# Side-chain replacements in a nanobody against a SnoaL-like protein

The target, a SnoaL-like domain-containing protein from Saccharibacillus: MEKHDHIPAAERKKNMTESRFETAEELAQRQLDCYNAHDLEGFLDVYAEDAKLYVLPGGTLIAEGREQMRERYRTRFELDKVQAKLVNRMVLGSRVIDHEHVTRAGSDAVTQAAAIYDTHSGRITAAWFVSE

The starting nanobody: EVQLQASGGGLVQPGGSLRLSCAASGIIFSEYSMSWYRQAPGKQREVVATILDEGSPLYQDSVEGRFTISRDMAKNTVYLQMNSLKPEDTAVYFCNARSFVRPGDFYWGQGTQVTVSS

Modelled complex:
């Protein structure tokens, strides 16, 4: 007997609704996975179309929207061939803070950074970066 | 304040040469990777050459052997020597400065037009 024929309509709707939005932690992880795979379009897909990126402590806006981000991250993926190791993650509801060690091709140097991600409706809507 | 001033563009015939310059102020070159990007009409801006903060050059495959990036630390200027120019090199060229340590430091200069046409 196929399970398909006996699934109630309410259960099918509930399952679809429950799987629609990724949590903040899932979004942070997927963007990190795309970052390490150098998957530019997958990386950008994690972010809202109008996402805003800032640096701390001054709060300066450094990218607004996927087009400015595409330009910024294309170089990091294609040329620097960056890798980020997650050292520590704090999950604060719809916000995530990641402590990362970042490296690039051709160098043993490690850069320490932290990223704060705000999320809404299954997308990262804002991020703040601080580095050593 | 950081300022990047690109210059040296122009019209040349195929096979010709041009030297682009990018004068920088407000940054210390040993802390920044400097890149030349180009954007042809209707295309995305792409990186063509980079000199890393530690001094090593990197090139896009299509320009390696023809283009040479260099820097003069005393003049705080980055150069792109473009030889054996082809029509497909026609684009607006931009210089860029970025810090690997301070990822928020990502600066653009104004573009300079390079046109390769017979």
């Amino acid at each position: 007997m196929e399970k398909h024929d006996h699934i109630p309509a309410a259960e099918r709707k509930k399952n679809m609704t429950e799987s629609r939005f990724e949590t903040a932690e899932e979004l942070a992880q997927r963007q990190l996975d795309c970052y390490n795979a150098h998957d530019l379009e997958g990386f950008l897909d994690v972010y809202a179309e109008d996402a805003k990126l800032y640096v701390l402590p001054g709060g300066t806006l450094i990218a607004e929207g996927r087009e400015q981000m595409r330009e910024r991250y294309r170089t990091r993926f294609e040329l620097d061939k960056v890798q980020a190791k997650l050292v520590n993650r704090m999950v604060l509801g719809s916000r995530v803070i990641d402590h990362e060690h970042v490296t690039r091709a051709g160098s043993d140097a490690v850069t320490q950074a932290a990223a704060i991600y705000d999320t809404h409706s299954g997308r990262i809507t804002a991020a703040w970066f601080v580095s050593e | 304040e950081v300022q990047l001033q690109a210059s040296g563009g122009g019209l040349v015939q195929p096979g010709g040469s041009l030297r682009l310059s990018c004068a920088a102020s407000g940054i210390i070159f040993s802390e920044y990777s400097m890149s030349w990007y180009r954007q042809a009409p209707g295309k995305q801006r792409e990186v063509v050459a980079t000199i890393l903060d530690e001094g090593s050059p990197l090139y896009q495959d299509s320009v390696e052997g023809r283009f040479t990036i260099s820097r003069d630390m005393a003049k705080n200027t980055v150069y792109l020597q473009m030889n054996s120019l082809k029509p497909e090199d026609t684009a607006v060229y931009f210089c860029n400065a970025r810090s690997f340590v301070r990822p928020g430091d990502f600066y653009w200069g104004q573009g300079t037009q390079v046109t390769v046409s017979s």

The site centres on a helical stretch of the target, E71 to D80, flanked by loop residues such as V82 and R104 and strand residues such as S131. The nanobody meets it with its framework and its CDR2 and CDR3 loops. Numbering is sequential along each chain and follows no antibody scheme.

Structures and outcomes alike are computed rather than measured, with each effect read from a comparison of predicted interfaces. Every mutant is built on, and compared with, the best design so far, called the baseline. Its replacements carry forward only if it becomes the new baseline.

## L52N

Binder L52, in CDR2, only grazes target D80. Asparagine is similar in size but polar.

Predicted binding is essentially unchanged, and leucine stays. N52 lightly touches target A105 and G106, while binder E54 gains a hydrogen bond to target S107. Neither side chain at 52 seems to contribute much in this setting.

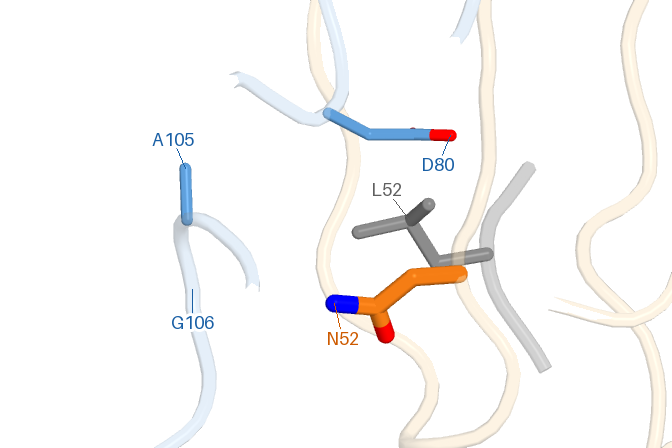
L52N near target D80, A105 and G106, with the old side chain gray, the new one orange and target residues blue. These views use one predicted model apiece and draw its polar contacts as dashes; the text goes by what most predictions agree on, which may be fewer bonds.

## D53E and F106Y

Binder D53 in CDR2 forms a salt bridge with target R104, and F106 in CDR3 rests against target R72.

The mutant underperforms in silico. It has no reliable placement on the target, so contacts cannot say whether the longer acid or the added hydroxyl is responsible.

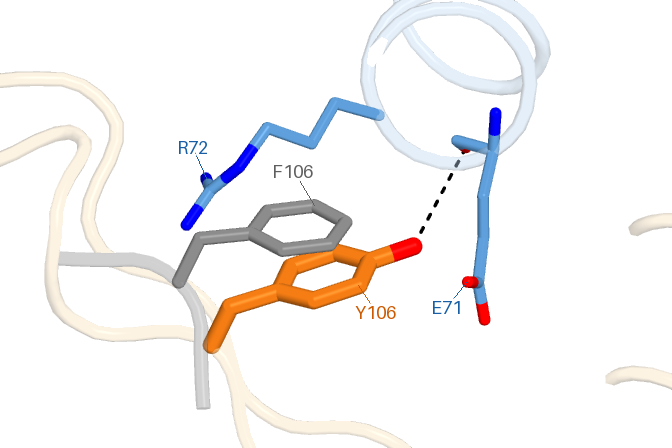
F106Y with target E71 and R72.

## L52Q and R102V

Both binder residues are peripheral: L52 brushes target D80, and R102 in CDR3 just reaches target S131.

Predicted affinity is lower, and the binding mode becomes uncertain. The cause is unresolved, but sparse contact evidently does not guarantee that residues are free to change.

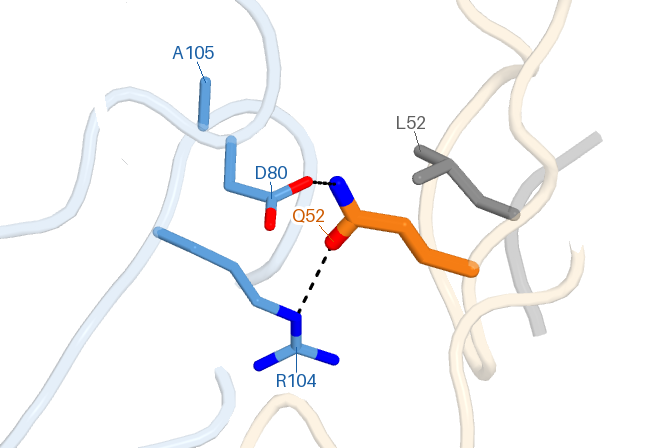
L52Q with target D80, R104 and A105.

## T50I and P103F

Binder T50 in CDR2 lies against target L79, while P103 in CDR3 shares a backbone hydrogen bond with target R72.

Predicted binding is weaker, with no dependable pose. Both replacements add hydrophobic bulk, and losing proline frees the backbone, so crowding or a reshaped CDR3 could be responsible.

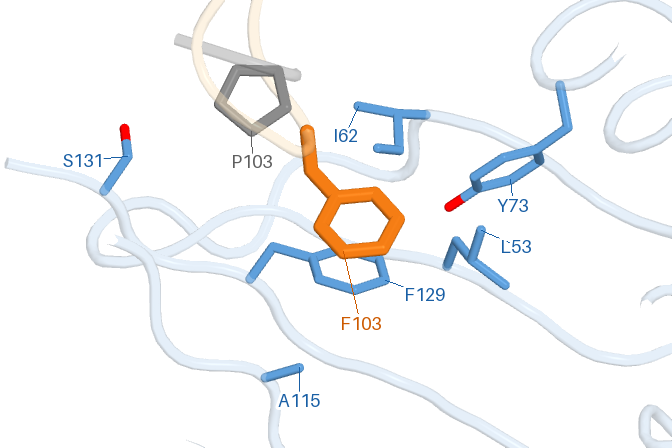
P103F laid onto the baseline pose, among target L53, I62, Y73, A115, F129 and S131.

## E54R and F106L

Binder E54 in CDR2 has no consistent target partner, and F106 lies against target R72.

This pair underperforms in silico and leaves the complex poorly defined. A new positive charge might repel target R104, or leucine might substitute poorly for a flat ring beside arginine.

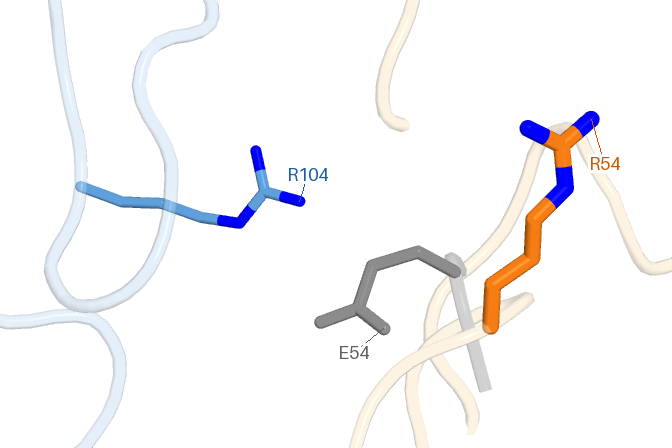
E54R laid onto the baseline pose, with target R104.

## S56V and R98Y

Binder S56 in CDR2 makes no lasting contact. R98 in CDR3 leans on target T75 and forms a salt bridge with target D80.

Predicted binding is much stronger, and this mutant becomes the baseline. V56 meets target G106, while Y98 lies against target T75 and D80 and hydrogen-bonds to the latter. Binder V47 gains contact with target T75 and E78, and binder T50 with T75, although binder W108 leaves target E71. A closer fit along the helix is a plausible cause, but this comparison cannot divide the credit between the replacements.

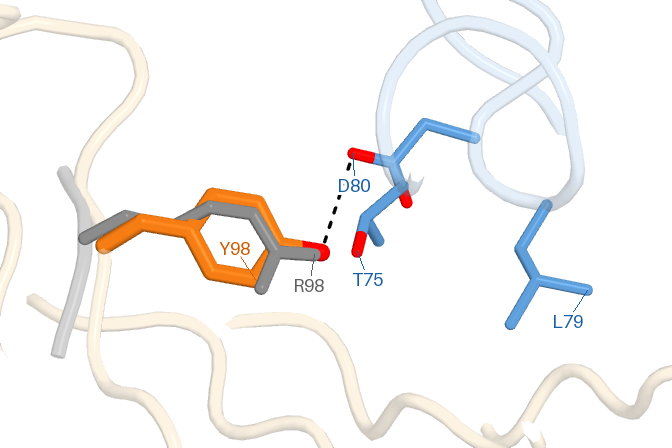
R98Y with target T75, L79 and D80.

## L52A and G104A

Binder L52 now skims target D80, R104, A105 and S107. Binder G104, in CDR3, grazes target V55 and I62.

Predicted affinity is higher, so both alanines carry forward. Their own contacts are faint: A52 with target G106, and A104 with target V55, T60, I62 and R72. Elsewhere, binder L58 reaches target A105 and binder S99 gains a backbone hydrogen bond to target R76. Binder E54 loses a salt bridge to target R104, and binder Q60 a hydrogen bond to target E78. The benefit may be indirect, arising from how the two loops settle.

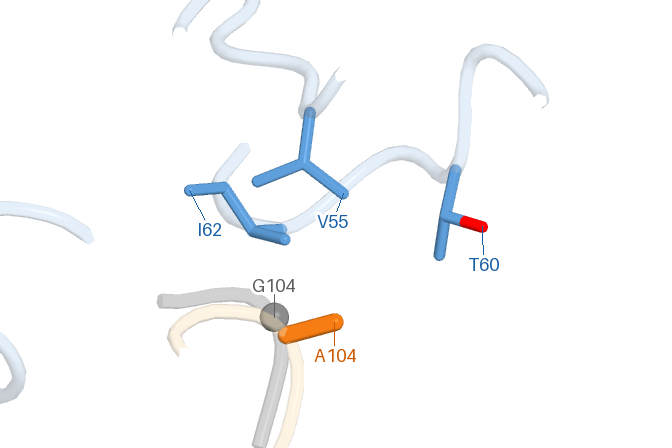
G104A with target V55, T60 and I62.

## A52N

Binder A52 makes only glancing contact with target G106.

Asparagine outperforms alanine in silico and joins the baseline. N52 hydrogen-bonds to the backbone of target G106, which apparently outweighs losing the salt bridge from binder D53 to target R104. In the starting design, asparagine made no such bond and brought no gain, so the intervening replacements probably position it differently.

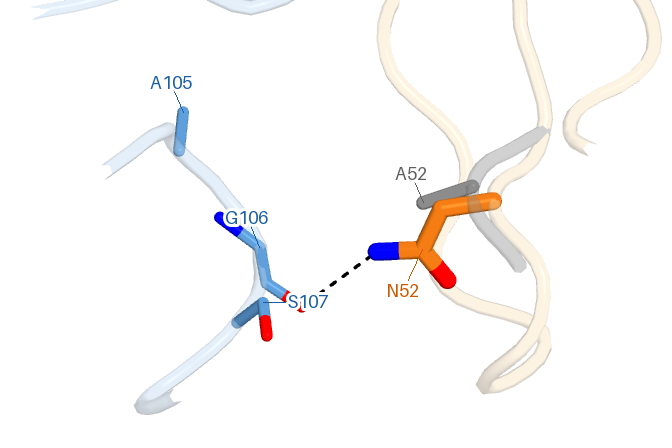
A52N with target A105, G106 and S107.

## N52Y

Binder N52, hydrogen-bonded to the backbone of target G106, gives way to a large aromatic residue.

Predicted affinity is far lower. Y52 presses against target R104 and S107, but the G106 bond is gone. Binder E54 also loses target S107, and binder S99 its bond to target R76. The ring is probably too bulky to preserve these polar contacts.

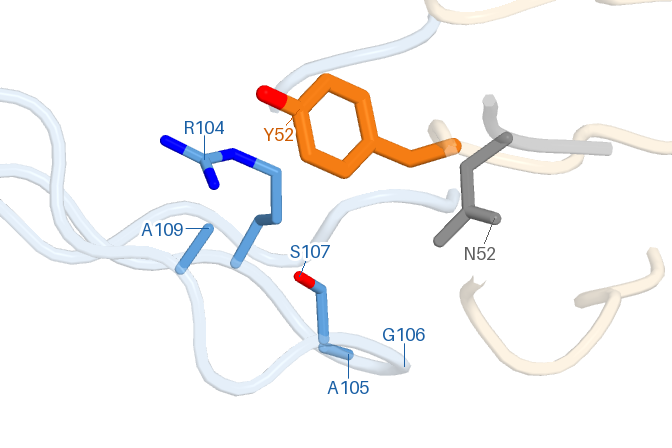
N52Y with target R104, A105, G106, S107 and A109.

## S35R and Y98R

Binder S35 in CDR1 brushes target T75. Y98 contacts both T75 and D80 on the target, hydrogen-bonding to D80.

The mutant underperforms badly in silico, and no trustworthy pose emerges. Two arginines near target R72 and R76 could bring crowding and repulsion, though their separate effects are unknown here.

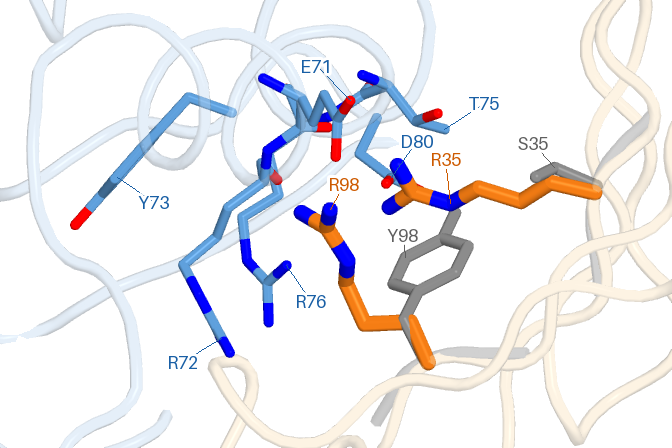
Y98R and S35R laid onto the baseline pose, with target E71, R72, Y73, T75, R76 and D80.

## L58D and P103A

Binder L58 in CDR2 nestles against target L79 and A105. P103 touches target V55 and keeps its backbone hydrogen bond with target R72.

Predicted binding is much weaker, and the nanobody's placement is unclear. Burying a carboxylate in a hydrophobic patch is usually costly, and removing proline may loosen CDR3. Either could explain the loss.

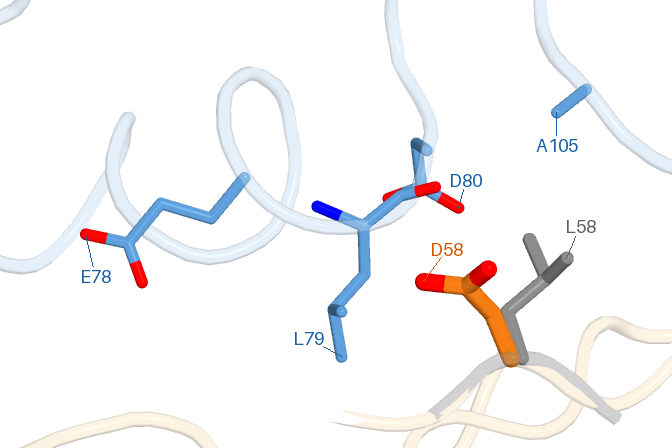
L58D laid onto the baseline pose, with target E78, L79, D80 and A105.

## Y98R

Binder Y98, which lies across target T75 and D80 and hydrogen-bonds to D80, now reverts to arginine alone.

Predicted affinity is lower. R98 keeps the T75 contact and restores the D80 salt bridge, and binder V101 regains a backbone bond to target S131. However, binder Y37 loses its bond to the backbone of target T75, T50 its contact with that residue, and S99 its bond to target R76. Tyrosine therefore contributes in its own right, probably by seating its neighbours against the helix.

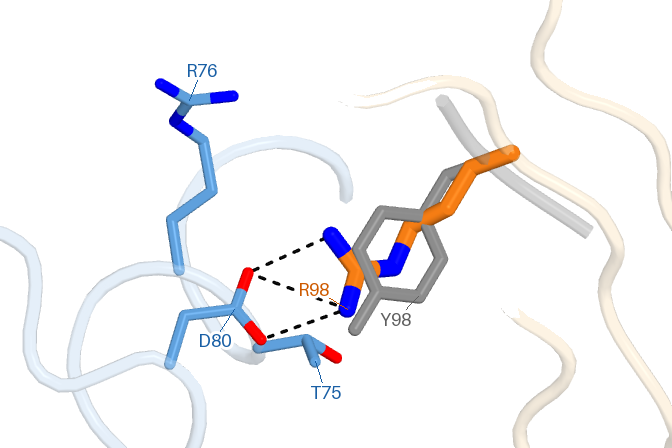
Y98R with target T75, R76 and D80.

## S35G and Y98F

Both replacements remove a binder hydroxyl. S35 scarcely touches target T75, whereas Y98 hydrogen-bonds to target D80.

In silico, the mutant underperforms by a wide margin and lacks a credible pose. Phenylalanine cannot make the D80 bond, but glycine may also destabilize the nanobody locally, so the tyrosine hydroxyl is only one candidate cause.

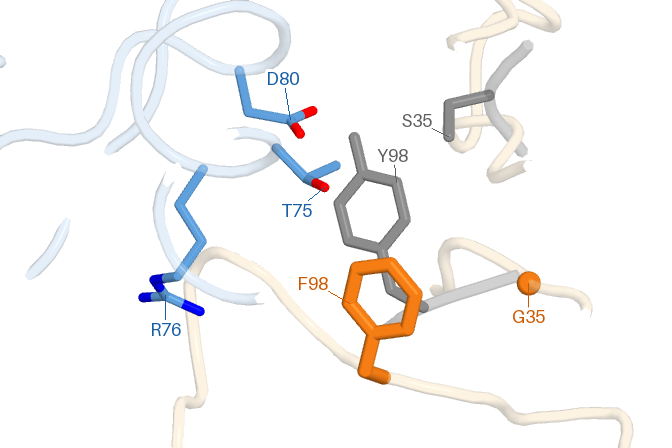
Y98F and S35G with target T75, R76 and D80.

## S99W and F100Q

In the binder's CDR3, S99 has a backbone hydrogen bond to target R76, and F100 sits among target R76, D80, V82 and R104.

Predicted binding is weaker. W99 keeps the backbone bond, and Q100 hydrogen-bonds to target D80 and R104, with a backbone bond to R76. Yet contact with target V82 disappears, and binder P103 leaves target V55. The polar bonds may not repay the lost aromatic packing, though the bulky tryptophan could also contribute.

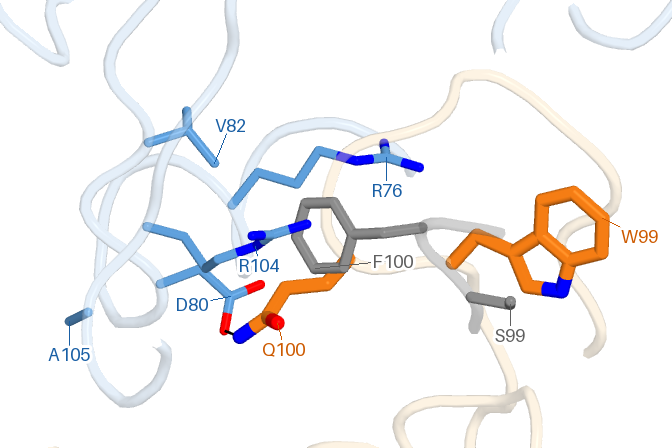
F100Q and S99W with target R76, D80, V82, R104 and A105.

## L58G and A104G

Binder L58 rests on target L79 and A105, while binder A104 lightly touches target V55, T60, I62 and R72.

With both side chains removed, predicted affinity is much lower. G58 hardly reaches target L79, and G104 only grazes target V55 and I62. Along the helix, binder T50, F100 and F106 lose target T75, D80 and E71 respectively, although binder D53 regains its salt bridge. Lost hydrophobic contact and more flexible loops are both plausible causes.

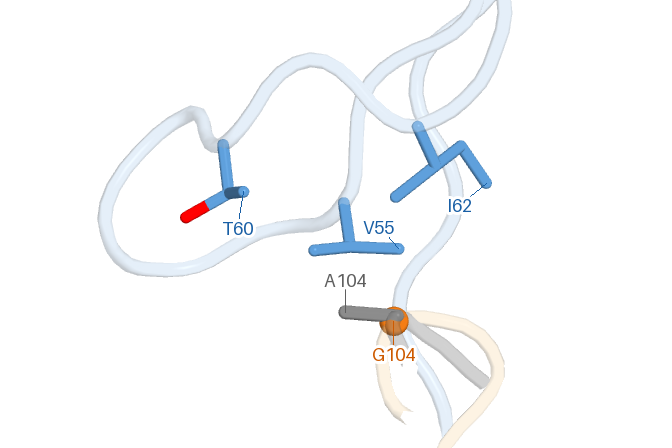
A104G with target V55, T60 and I62.

## What this target wants from a binder

The best design is the baseline established by A52N. Relative to the start it carries L52N, S56V, R98Y and G104A, with much stronger predicted binding and a confidently modelled interface.

Its sequence: EVQLQASGGGLVQPGGSLRLSCAASGIIFSEYSMSWYRQAPGKQREVVATINDEGVPLYQDSVEGRFTISRDMAKNTVYLQMNSLKPEDTAVYFCNAYSFVRPADFYWGQGTQVTVSS

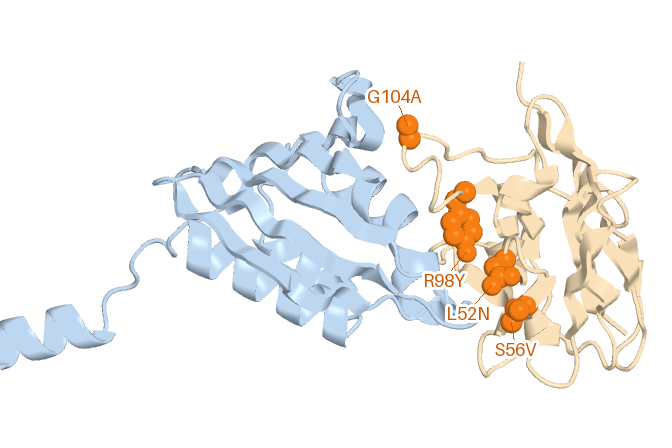
The whole final complex, with the target pale blue, the binder pale orange and side chains that differ from the start as orange spheres.

The predictions favor close hydrophobic and aromatic contact along the target helix. Binder V47, T50 and L58 surround target L79, binder F100 sits between target R76, D80, V82 and R104, and binder F106 covers target E71 and R72. Hydrogen bonds from binder Y37, R45, Q60, S99 and P103 line the same helix. At binder position 98, tyrosine is preferred to arginine, even though arginine offers target D80 a salt bridge.

At the target loop from A105 to S107, the predictions favor a compact polar side chain at binder position 52, with asparagine bonding to the backbone of target G106. Binder V56 and E54 flank it, contacting target G106 and S107.

The clearest things to avoid are a bulky ring at binder position 52 and arginine at 98. Paired replacements give less certain evidence, but they favor keeping hydrophobic L58, aromatic F100 and F106, rigid P103, and small S35 and A104 on the binder.